Student: The target is a putative pterin-4-alpha-carbinolamine dehydratase.

Target sequence: MDDLSKKKCKPCEGGVAAMTPEAVEAMLREVKDWKTDIAATTIAKTFQFGDFQDAIVFTNKVARIAEEENHHPDIFIHKYRNVTISLNTHAIGGLSENDFIMAAKIDGLVERPEIMMV

Starting minibinder: NSPLLRGQIRELLEILAELEEERARAVEAAEEPDVELFLIGKNQERIRRILEAGDDDTDVARIRRILRLQREQLRRIEREQEERRRQ

Modelled complex:
Amino acid sequence: MDDLSKKKCKPCEGGVAAMTPEAVEAMLREVKDWKTDIAATTIAKTFQFGDFQDAIVFTNKVARIAEEENHHPDIFIHKYRNVTISLNTHAIGGLSENDFIMAAKIDGLVERPEIMMV
Amino acid sequence: NSPLLRGQIRELLEILAELEEERARAVEAAEEPDVELFLIGKNQERIRRILEAGDDDTDVARIRRILRLQREQLRRIEREQEERRRQ
Repeated sequence: MDDLSKKKCKPCEGGVAAMTPEAVEAMLREVKDWKTDIAATTIAKTFQFGDFQDAIVFTNKVARIAEEENHHPDIFIHKYRNVTISLNTHAIGGLSENDFIMAAKIDGLVERPEIMMV
Repeated sequence: NSPLLRGQIRELLEILAELEEERARAVEAAEEPDVELFLIGKNQERIRRILEAGDDDTDVARIRRILRLQREQLRRIEREQEERRRQ
């Protein structure tokens, strides 16, 4: 599997089938600690930070990636220092490669600690 | 929609309400945010919207199966939370 974090999200229109549960499970192995629901229609991961400011900095970095890729997650900040990122592709009612491209790019934000100190 | 379908939707909404309460208790019992519980919540929100819309083509059999599996999932989470408290 190629490095997902280097790929670009592509426009996804209705009429393209959502990924099968089997394909979703295979793609989950290519991202770190993301989970899916029973129907394999959404993936999510919670990131925990040292304080509220770091959680907000992370959230803004996710927002930049989302705008660049034109693929927007749900972002939930809770218990002040936890951020849950939720991804799906609404046009197809499930998951697409774009969701996993985003997950991989978001994982990259926390794998370089000096970036998270801003 | 038919009286039978409306009755099935009503029954499924009652089951869903029970599962929403079970999830809420598990969320309160969790010491850390739990992504699995979060995903259950997203699924419950989707199912509630579908049932409340009440379209004639609502797939009640599929929803019933999903809710059965979700109950099993919540019971496992509860057991895992109880085991963690004993450690």

All structures and outcomes here are computed predictions, untested by experiment.

What does Arg46→Gln in the binder do?

Tutor: It ranks about the same as the starting design, which remains the baseline. Arg46, in the binder's second helix, rests against target Thr41 and hydrogen-bonds to it. The shorter glutamine only grazes target Thr41 and Gly93, so that hydrogen bond seems to contribute little.

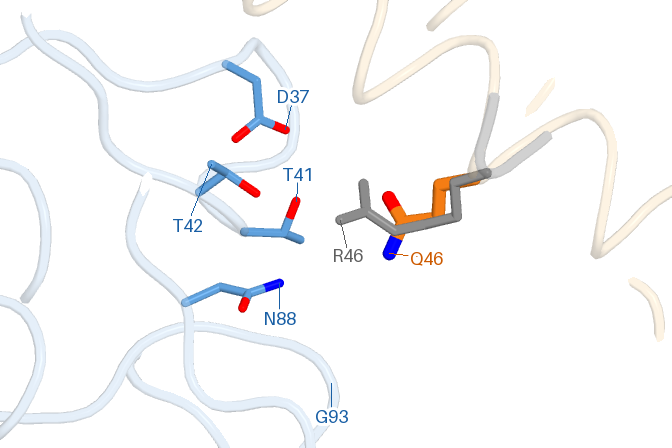
Arg46→Gln, with the old side chain in gray, the new one in orange, and target residues including Thr41 and Gly93 in blue. In every panel, a dashed line is a polar contact in that particular model; some don't hold up in repeat predictions, and the text doesn't count them.

Student: What about Phe38→Tyr in the same helix?

Tutor: This is predicted to strengthen binding, and the mutant becomes the baseline. Both rings lie against target Ala44, Phe76, Thr84 and Ser86, but tyrosine adds a hydrogen bond to Ser86. Binder Leu39 also gains contact with target Ile43. Tyrosine probably suits these strands because they offer a polar partner beside a surface that accommodates a ring.

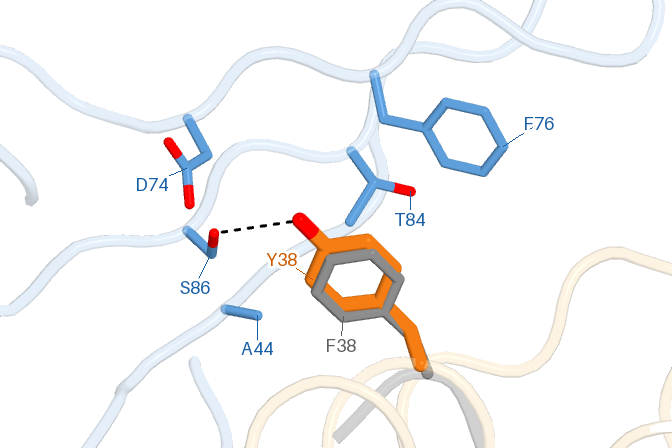
Phe38→Tyr with target Ala44, Phe76, Thr84 and Ser86.

Student: And Lys42→Ile, a turn further along?

Tutor: The ranking hardly moves, so lysine stays. Its salt bridge with target Asp74 gives way to a faint contact between isoleucine and target Thr42, and binder Leu39 loses target Ile43. The charge pair looks attractive but appears dispensable here.

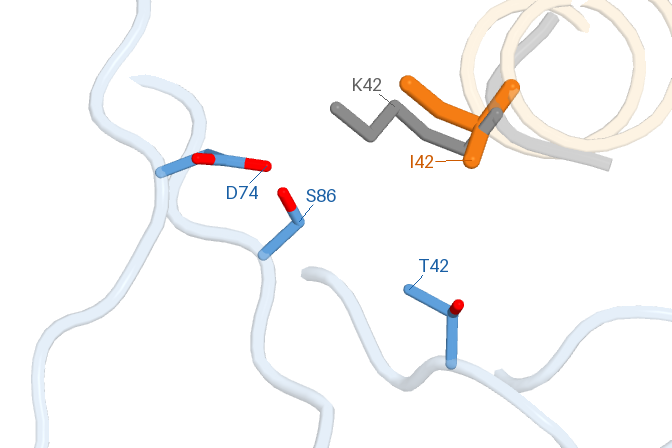
Lys42→Ile with target Thr42, Asp74 and Ser86.

Student: How does Tyr38→His fare?

Tutor: It ranks worse, and tyrosine is kept. Histidine still hydrogen-bonds to target Ser86 and sits against Thr84, but loses the packing with Ala44, Phe76 and Ser86. This suggests that the hydrogen bond is not enough when a smaller, more polar ring covers less of the patch.

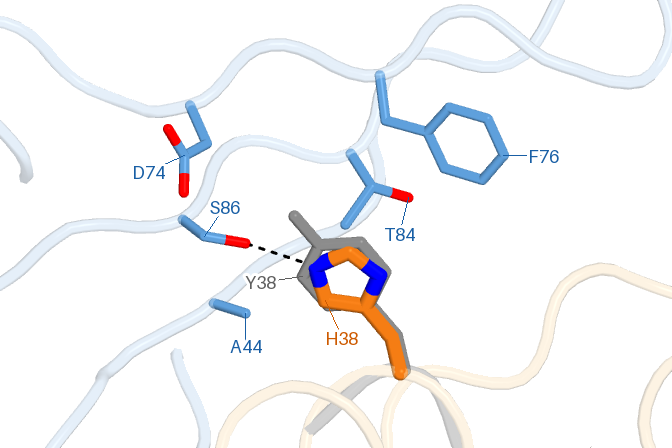
Tyr38→His with target Ala44, Phe76, Thr84 and Ser86.

Student: What happens with Lys42→Leu and Arg62→Phe together?

Tutor: The pair is predicted to weaken binding and is dropped. Leucine gives up the salt bridge to target Asp74 and only skims Thr42 and Ser86, while binder Leu39 again loses target Ile43. Position 62, in the binder's third helix, just brushes target Ala39 with either side chain. Neither hydrophobic residue finds much to cover, but the blame cannot be assigned, especially as isoleucine lost the same salt bridge without a clear cost.

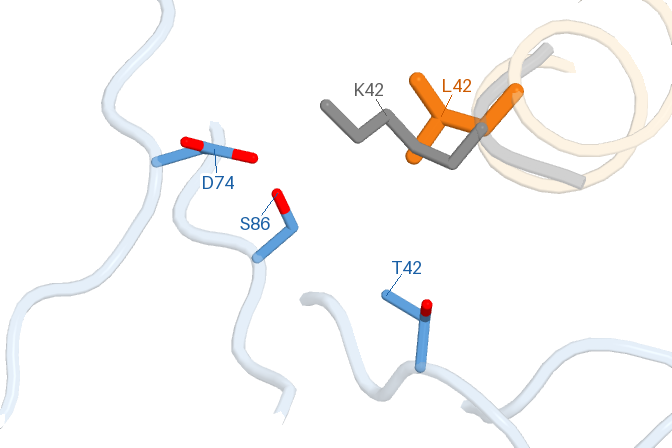
Lys42→Leu with target Thr42, Asp74 and Ser86.

Student: And Arg46→Tyr with Gln73→Leu?

Tutor: This mutant ranks worse, so neither is kept. In the baseline, binder Arg46 lies loosely beside target Thr41, Gly93 and Gly94, whereas tyrosine grazes only Gly93. In the third helix, glutamine and leucine alike scarcely reach target Ile38. Such marginal contacts do not explain the decline or show which substitution causes it.

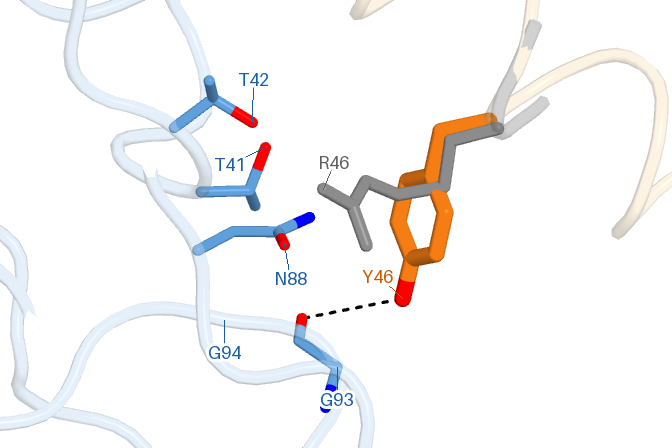
Arg46→Tyr with target Thr41, Gly93 and Gly94.

Student: What does Leu39→Trp do?

Tutor: It ranks far worse, and leucine stays. From the second helix, Leu39 nestles among target Lys35, Thr36, Asp37, Thr42, Ile43 and Ala44. With tryptophan, the binder cannot be placed reliably, so there are no new contacts to interpret. The likely reason is that a rigid double ring is too bulky for this spot.

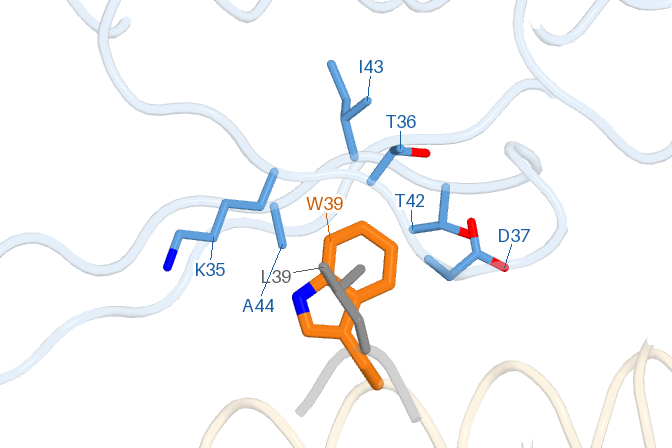
Leu39→Trp with target Lys35, Thr36, Asp37, Thr42, Ile43 and Ala44.

Student: How about Gln44→Asn?

Tutor: Binding is predicted to strengthen, and Asn44 joins the baseline. This second-helix position has no lasting contact with the target before or after the side chain shortens. Elsewhere, binder Arg46 now settles against target Thr41, and binder Gln70 against target Ile38. The effect may be indirect, perhaps a small adjustment in how the helices sit.

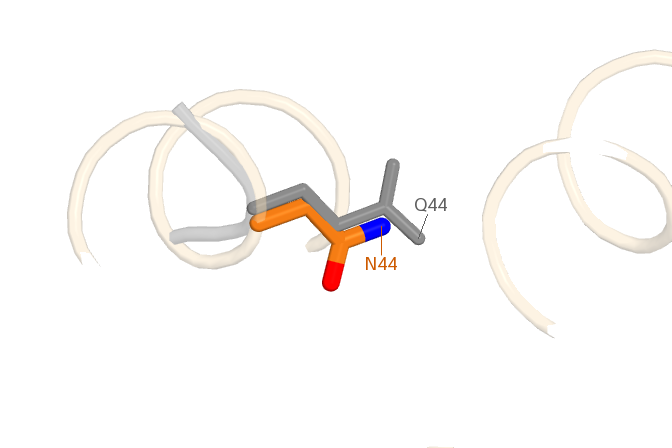
Gln44→Asn, with no target residue near enough to draw.

Student: What comes of Leu4→Asn together with Asn43→Leu?

Tutor: The mutant ranks better, and both substitutions are carried forward. In the second helix, Asn43 lies against target Asp37; leucine keeps that contact and extends to Ala39, whose methyl group suits a nonpolar neighbor. Position 4, in the first helix, stays off the target. Meanwhile, the packing just gained by binder Arg46 and Gln70 is lost. Leu43 offers the more visible explanation, but no mutant separates its effect from that of Asn4.

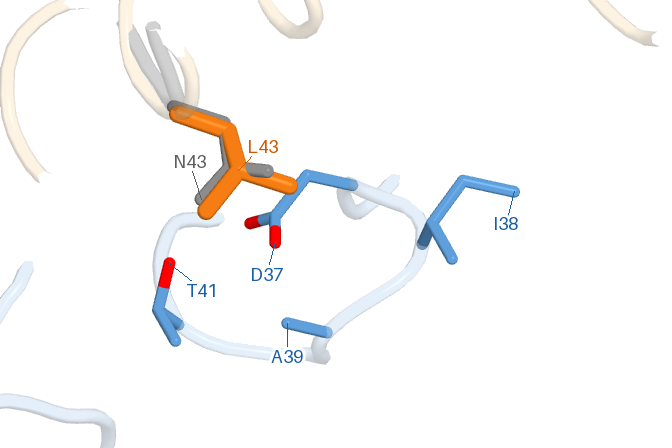
Asn43→Leu with target Asp37, Ile38, Ala39 and Thr41.

Student: What about Arg25→Glu in the first helix?

Tutor: Predicted binding is essentially unchanged, and the baseline stands. Neither side chain engages the target, which may be why reversing the charge matters so little.

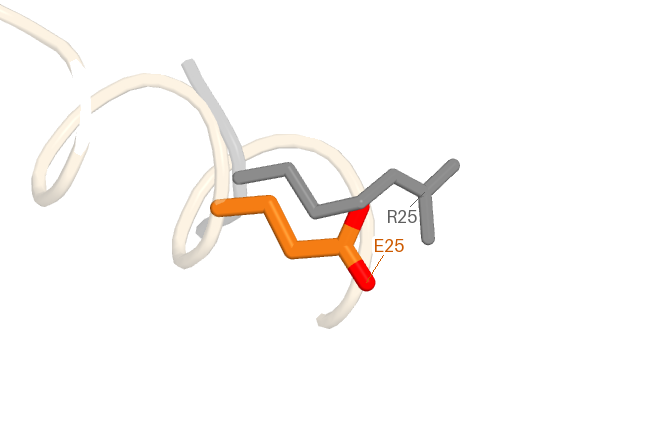
Arg25→Glu, with no target residue close enough to show.

Student: And Val35→Gln?

Tutor: That is predicted to weaken binding, so valine remains. Early in the second helix, valine fits against target Lys35 and Ala44. Glutamine instead hydrogen-bonds to the backbone of target Asp33 and Ala44 and lies along Lys45 and Thr46. A polar group must shed water to make such bonds, and they may not repay both that cost and the loss of valine's compact fit.

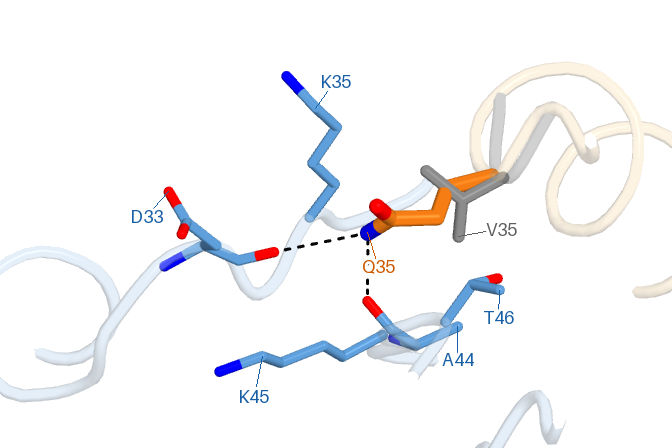
Val35→Gln with target Asp33, Lys35, Ala44, Lys45 and Thr46.

Student: How does Asp34→Asn compare?

Tutor: It ranks about level with the baseline and is not adopted. This residue, in the loop before the second helix, makes no consistent target contact whether charged or neutral.

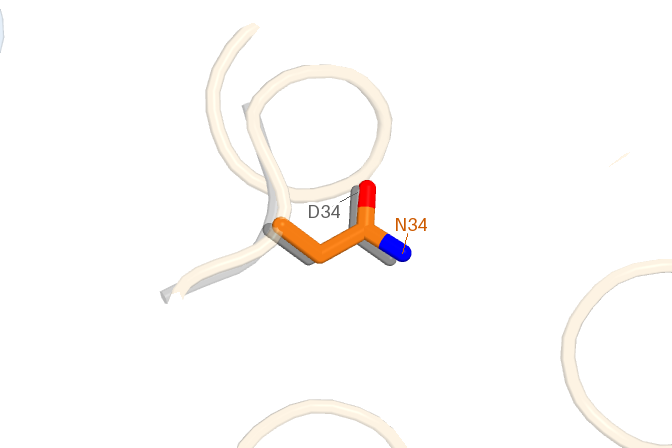
Asp34→Asn, with no target residue within drawing range.

Student: Suppose Arg25→Glu is combined with Arg62→Glu?

Tutor: The ranking is much the same, and both arginines stay. Binder position 25 remains away from the target, while position 62 loses its slight touch on target Ala39. Neither positive charge appears important to the interface.

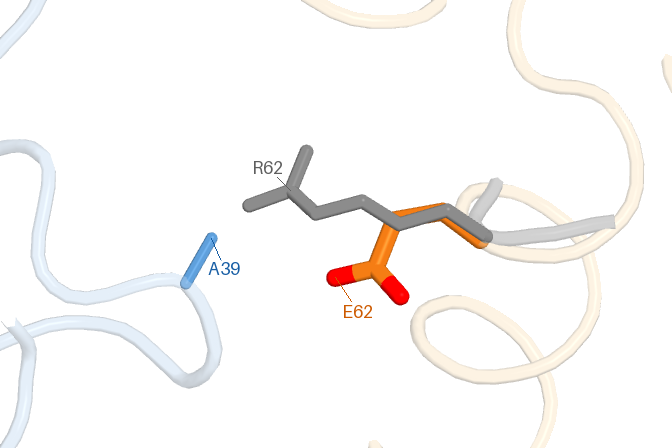
Arg62→Glu with target Ala39.

Student: What does Leu39→Tyr give?

Tutor: A large predicted weakening of binding, so leucine is retained. Leu39 is surrounded by target Lys35, Thr36, Asp37, Thr42 and Ala44, whereas the tyrosine mutant yields no trustworthy bound arrangement. Taken with tryptophan, this points to a site that accepts a branched aliphatic side chain but lacks room for a large aromatic one.

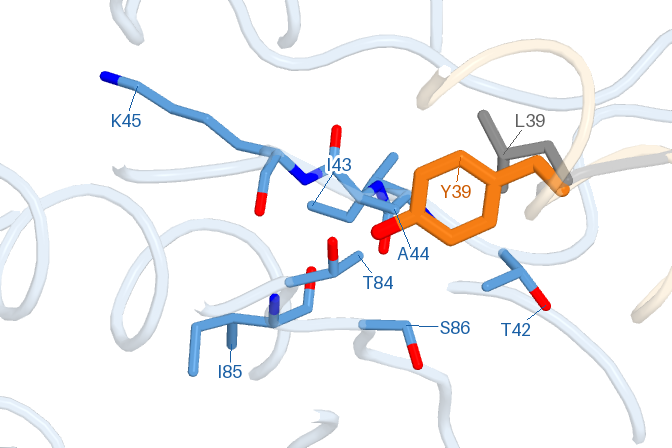
Leu39→Tyr, with the mutant overlaid on the earlier design's pose beside target residues including Thr42, Ile43 and Ala44.

Student: And Glu32→Tyr?

Tutor: There is no clear change in rank, so glutamate stays. From the binder's loop it hydrogen-bonds to target Gln48, while tyrosine finds no stable partner. Binder Gln70 gains contact with target Ile38, so either the lost bond matters little or that gain offsets it.

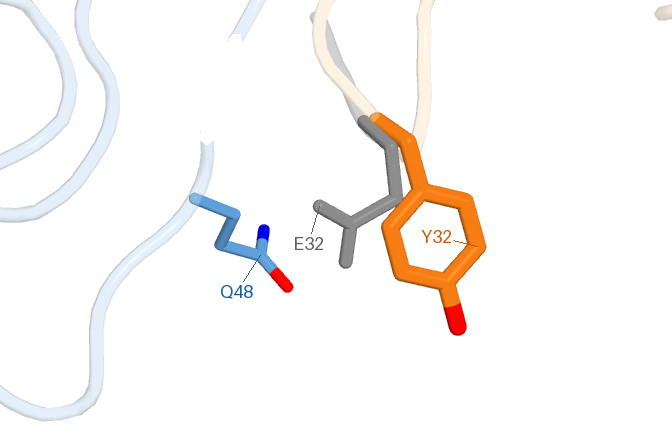
Glu32→Tyr with target Gln48.

Student: What about Asp55→Glu paired with Arg62→Glu?

Tutor: The pair leaves predicted binding about where it is, and neither is adopted. Binder position 55, in the loop before the third helix, stays clear of the target with either acid. Glu62 again gives up the glancing contact with target Ala39, at no apparent cost.

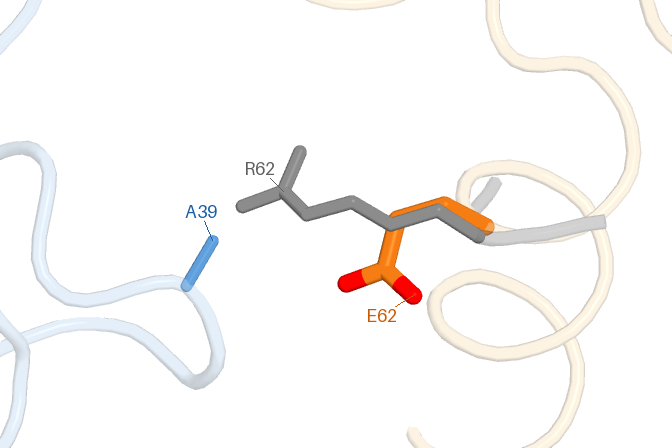
Arg62→Glu beside target Ala39.

Student: How does Ser2→Pro do?

Tutor: It roughly ties with the baseline, which keeps serine. Proline restricts the backbone, but in this loop at the binder's N-terminus neither residue holds on to the target.

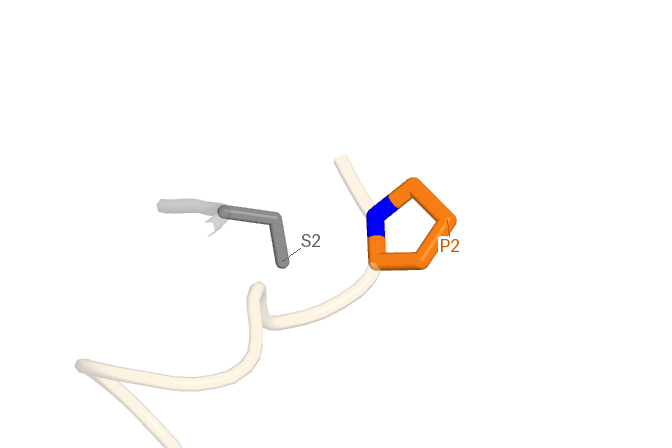
Ser2→Pro, with the old binder overlaid on the new pose and no target residue near enough to draw.

Student: And Tyr38→Trp?

Tutor: It ranks worse, so tyrosine stays. Tryptophan still lies against target Phe76, Thr84 and Ser86, but loses Ala44 and the hydrogen bond to Ser86. Binder Gln70 gains contact with target Ile38, evidently without making up the difference. Ring shape and hydroxyl placement seem to count for more than size.

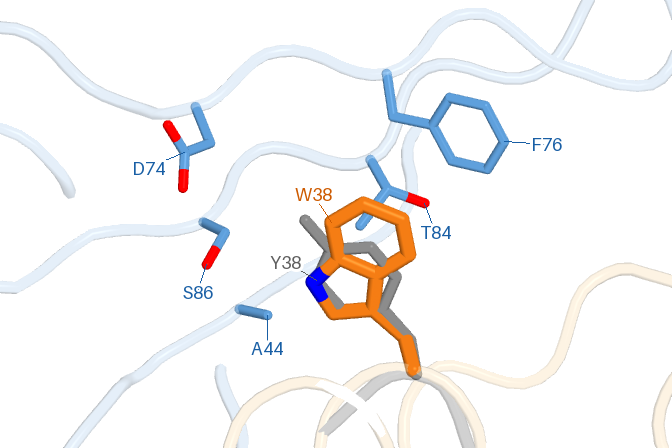
Tyr38→Trp with target Ala44, Phe76, Thr84 and Ser86.

Student: Which design ranks best overall?

Tutor: The one carrying Leu4→Asn, Phe38→Tyr, Asn43→Leu and Gln44→Asn. It ranks far better than the start, and its interface is predicted with confidence.

Final sequence: NSPNLRGQIRELLEILAELEEERARAVEAAEEPDVELYLIGKLNERIRRILEAGDDDTDVARIRRILRLQREQLRRIEREQEERRRQ

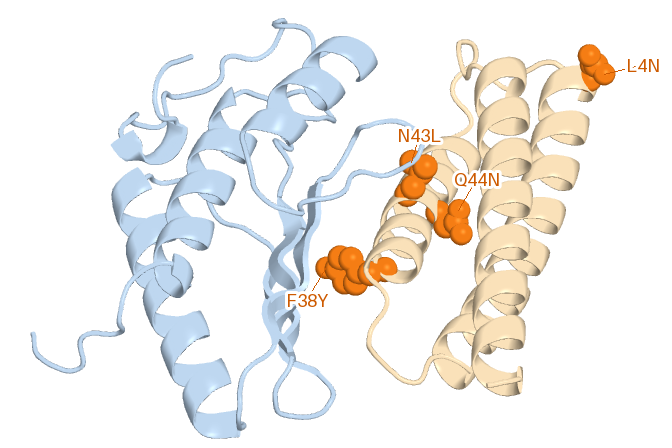
The whole final complex, with the target in pale blue, the binder in pale orange, and side chains that differ from the start as orange spheres.

Student: So what does this target want from a binder?

Tutor: The predictions favor a helix that fits closely against the target's strands and the neighboring loop, anchored by binder positions 35, 38 and 39. At 35, compact, nonpolar valine is preferred against target Lys35 and Ala44. At 38, tyrosine beats the other rings tried, probably because it both covers target Ala44, Phe76 and Thr84 and hydrogen-bonds to Ser86. At 39, leucine suits the space between target Lys35, Asp37, Thr42 and Ala44.

They also favor binder Leu43 beside target Ala39, though its benefit is seen only together with Asn4, and binder Asn44, which seems to act indirectly.

Around this core, binder Pro33 meets target His78, Lys79 and Asn82, while binder Leu69 and Gln73 meet target Ile38, but none of these is tested alone. The polar links from binder Glu32 to target Gln48, binder Lys42 to target Asp74, and binder Arg46 to the target's Gly93 backbone look less essential, since each position tolerates a single substitution in the design where it is tried.

The predictions argue against large aromatics at binder position 39 above all, then against histidine or tryptophan at 38 and glutamine at 35. They show no reward for hydrophobic side chains that hardly reach the target.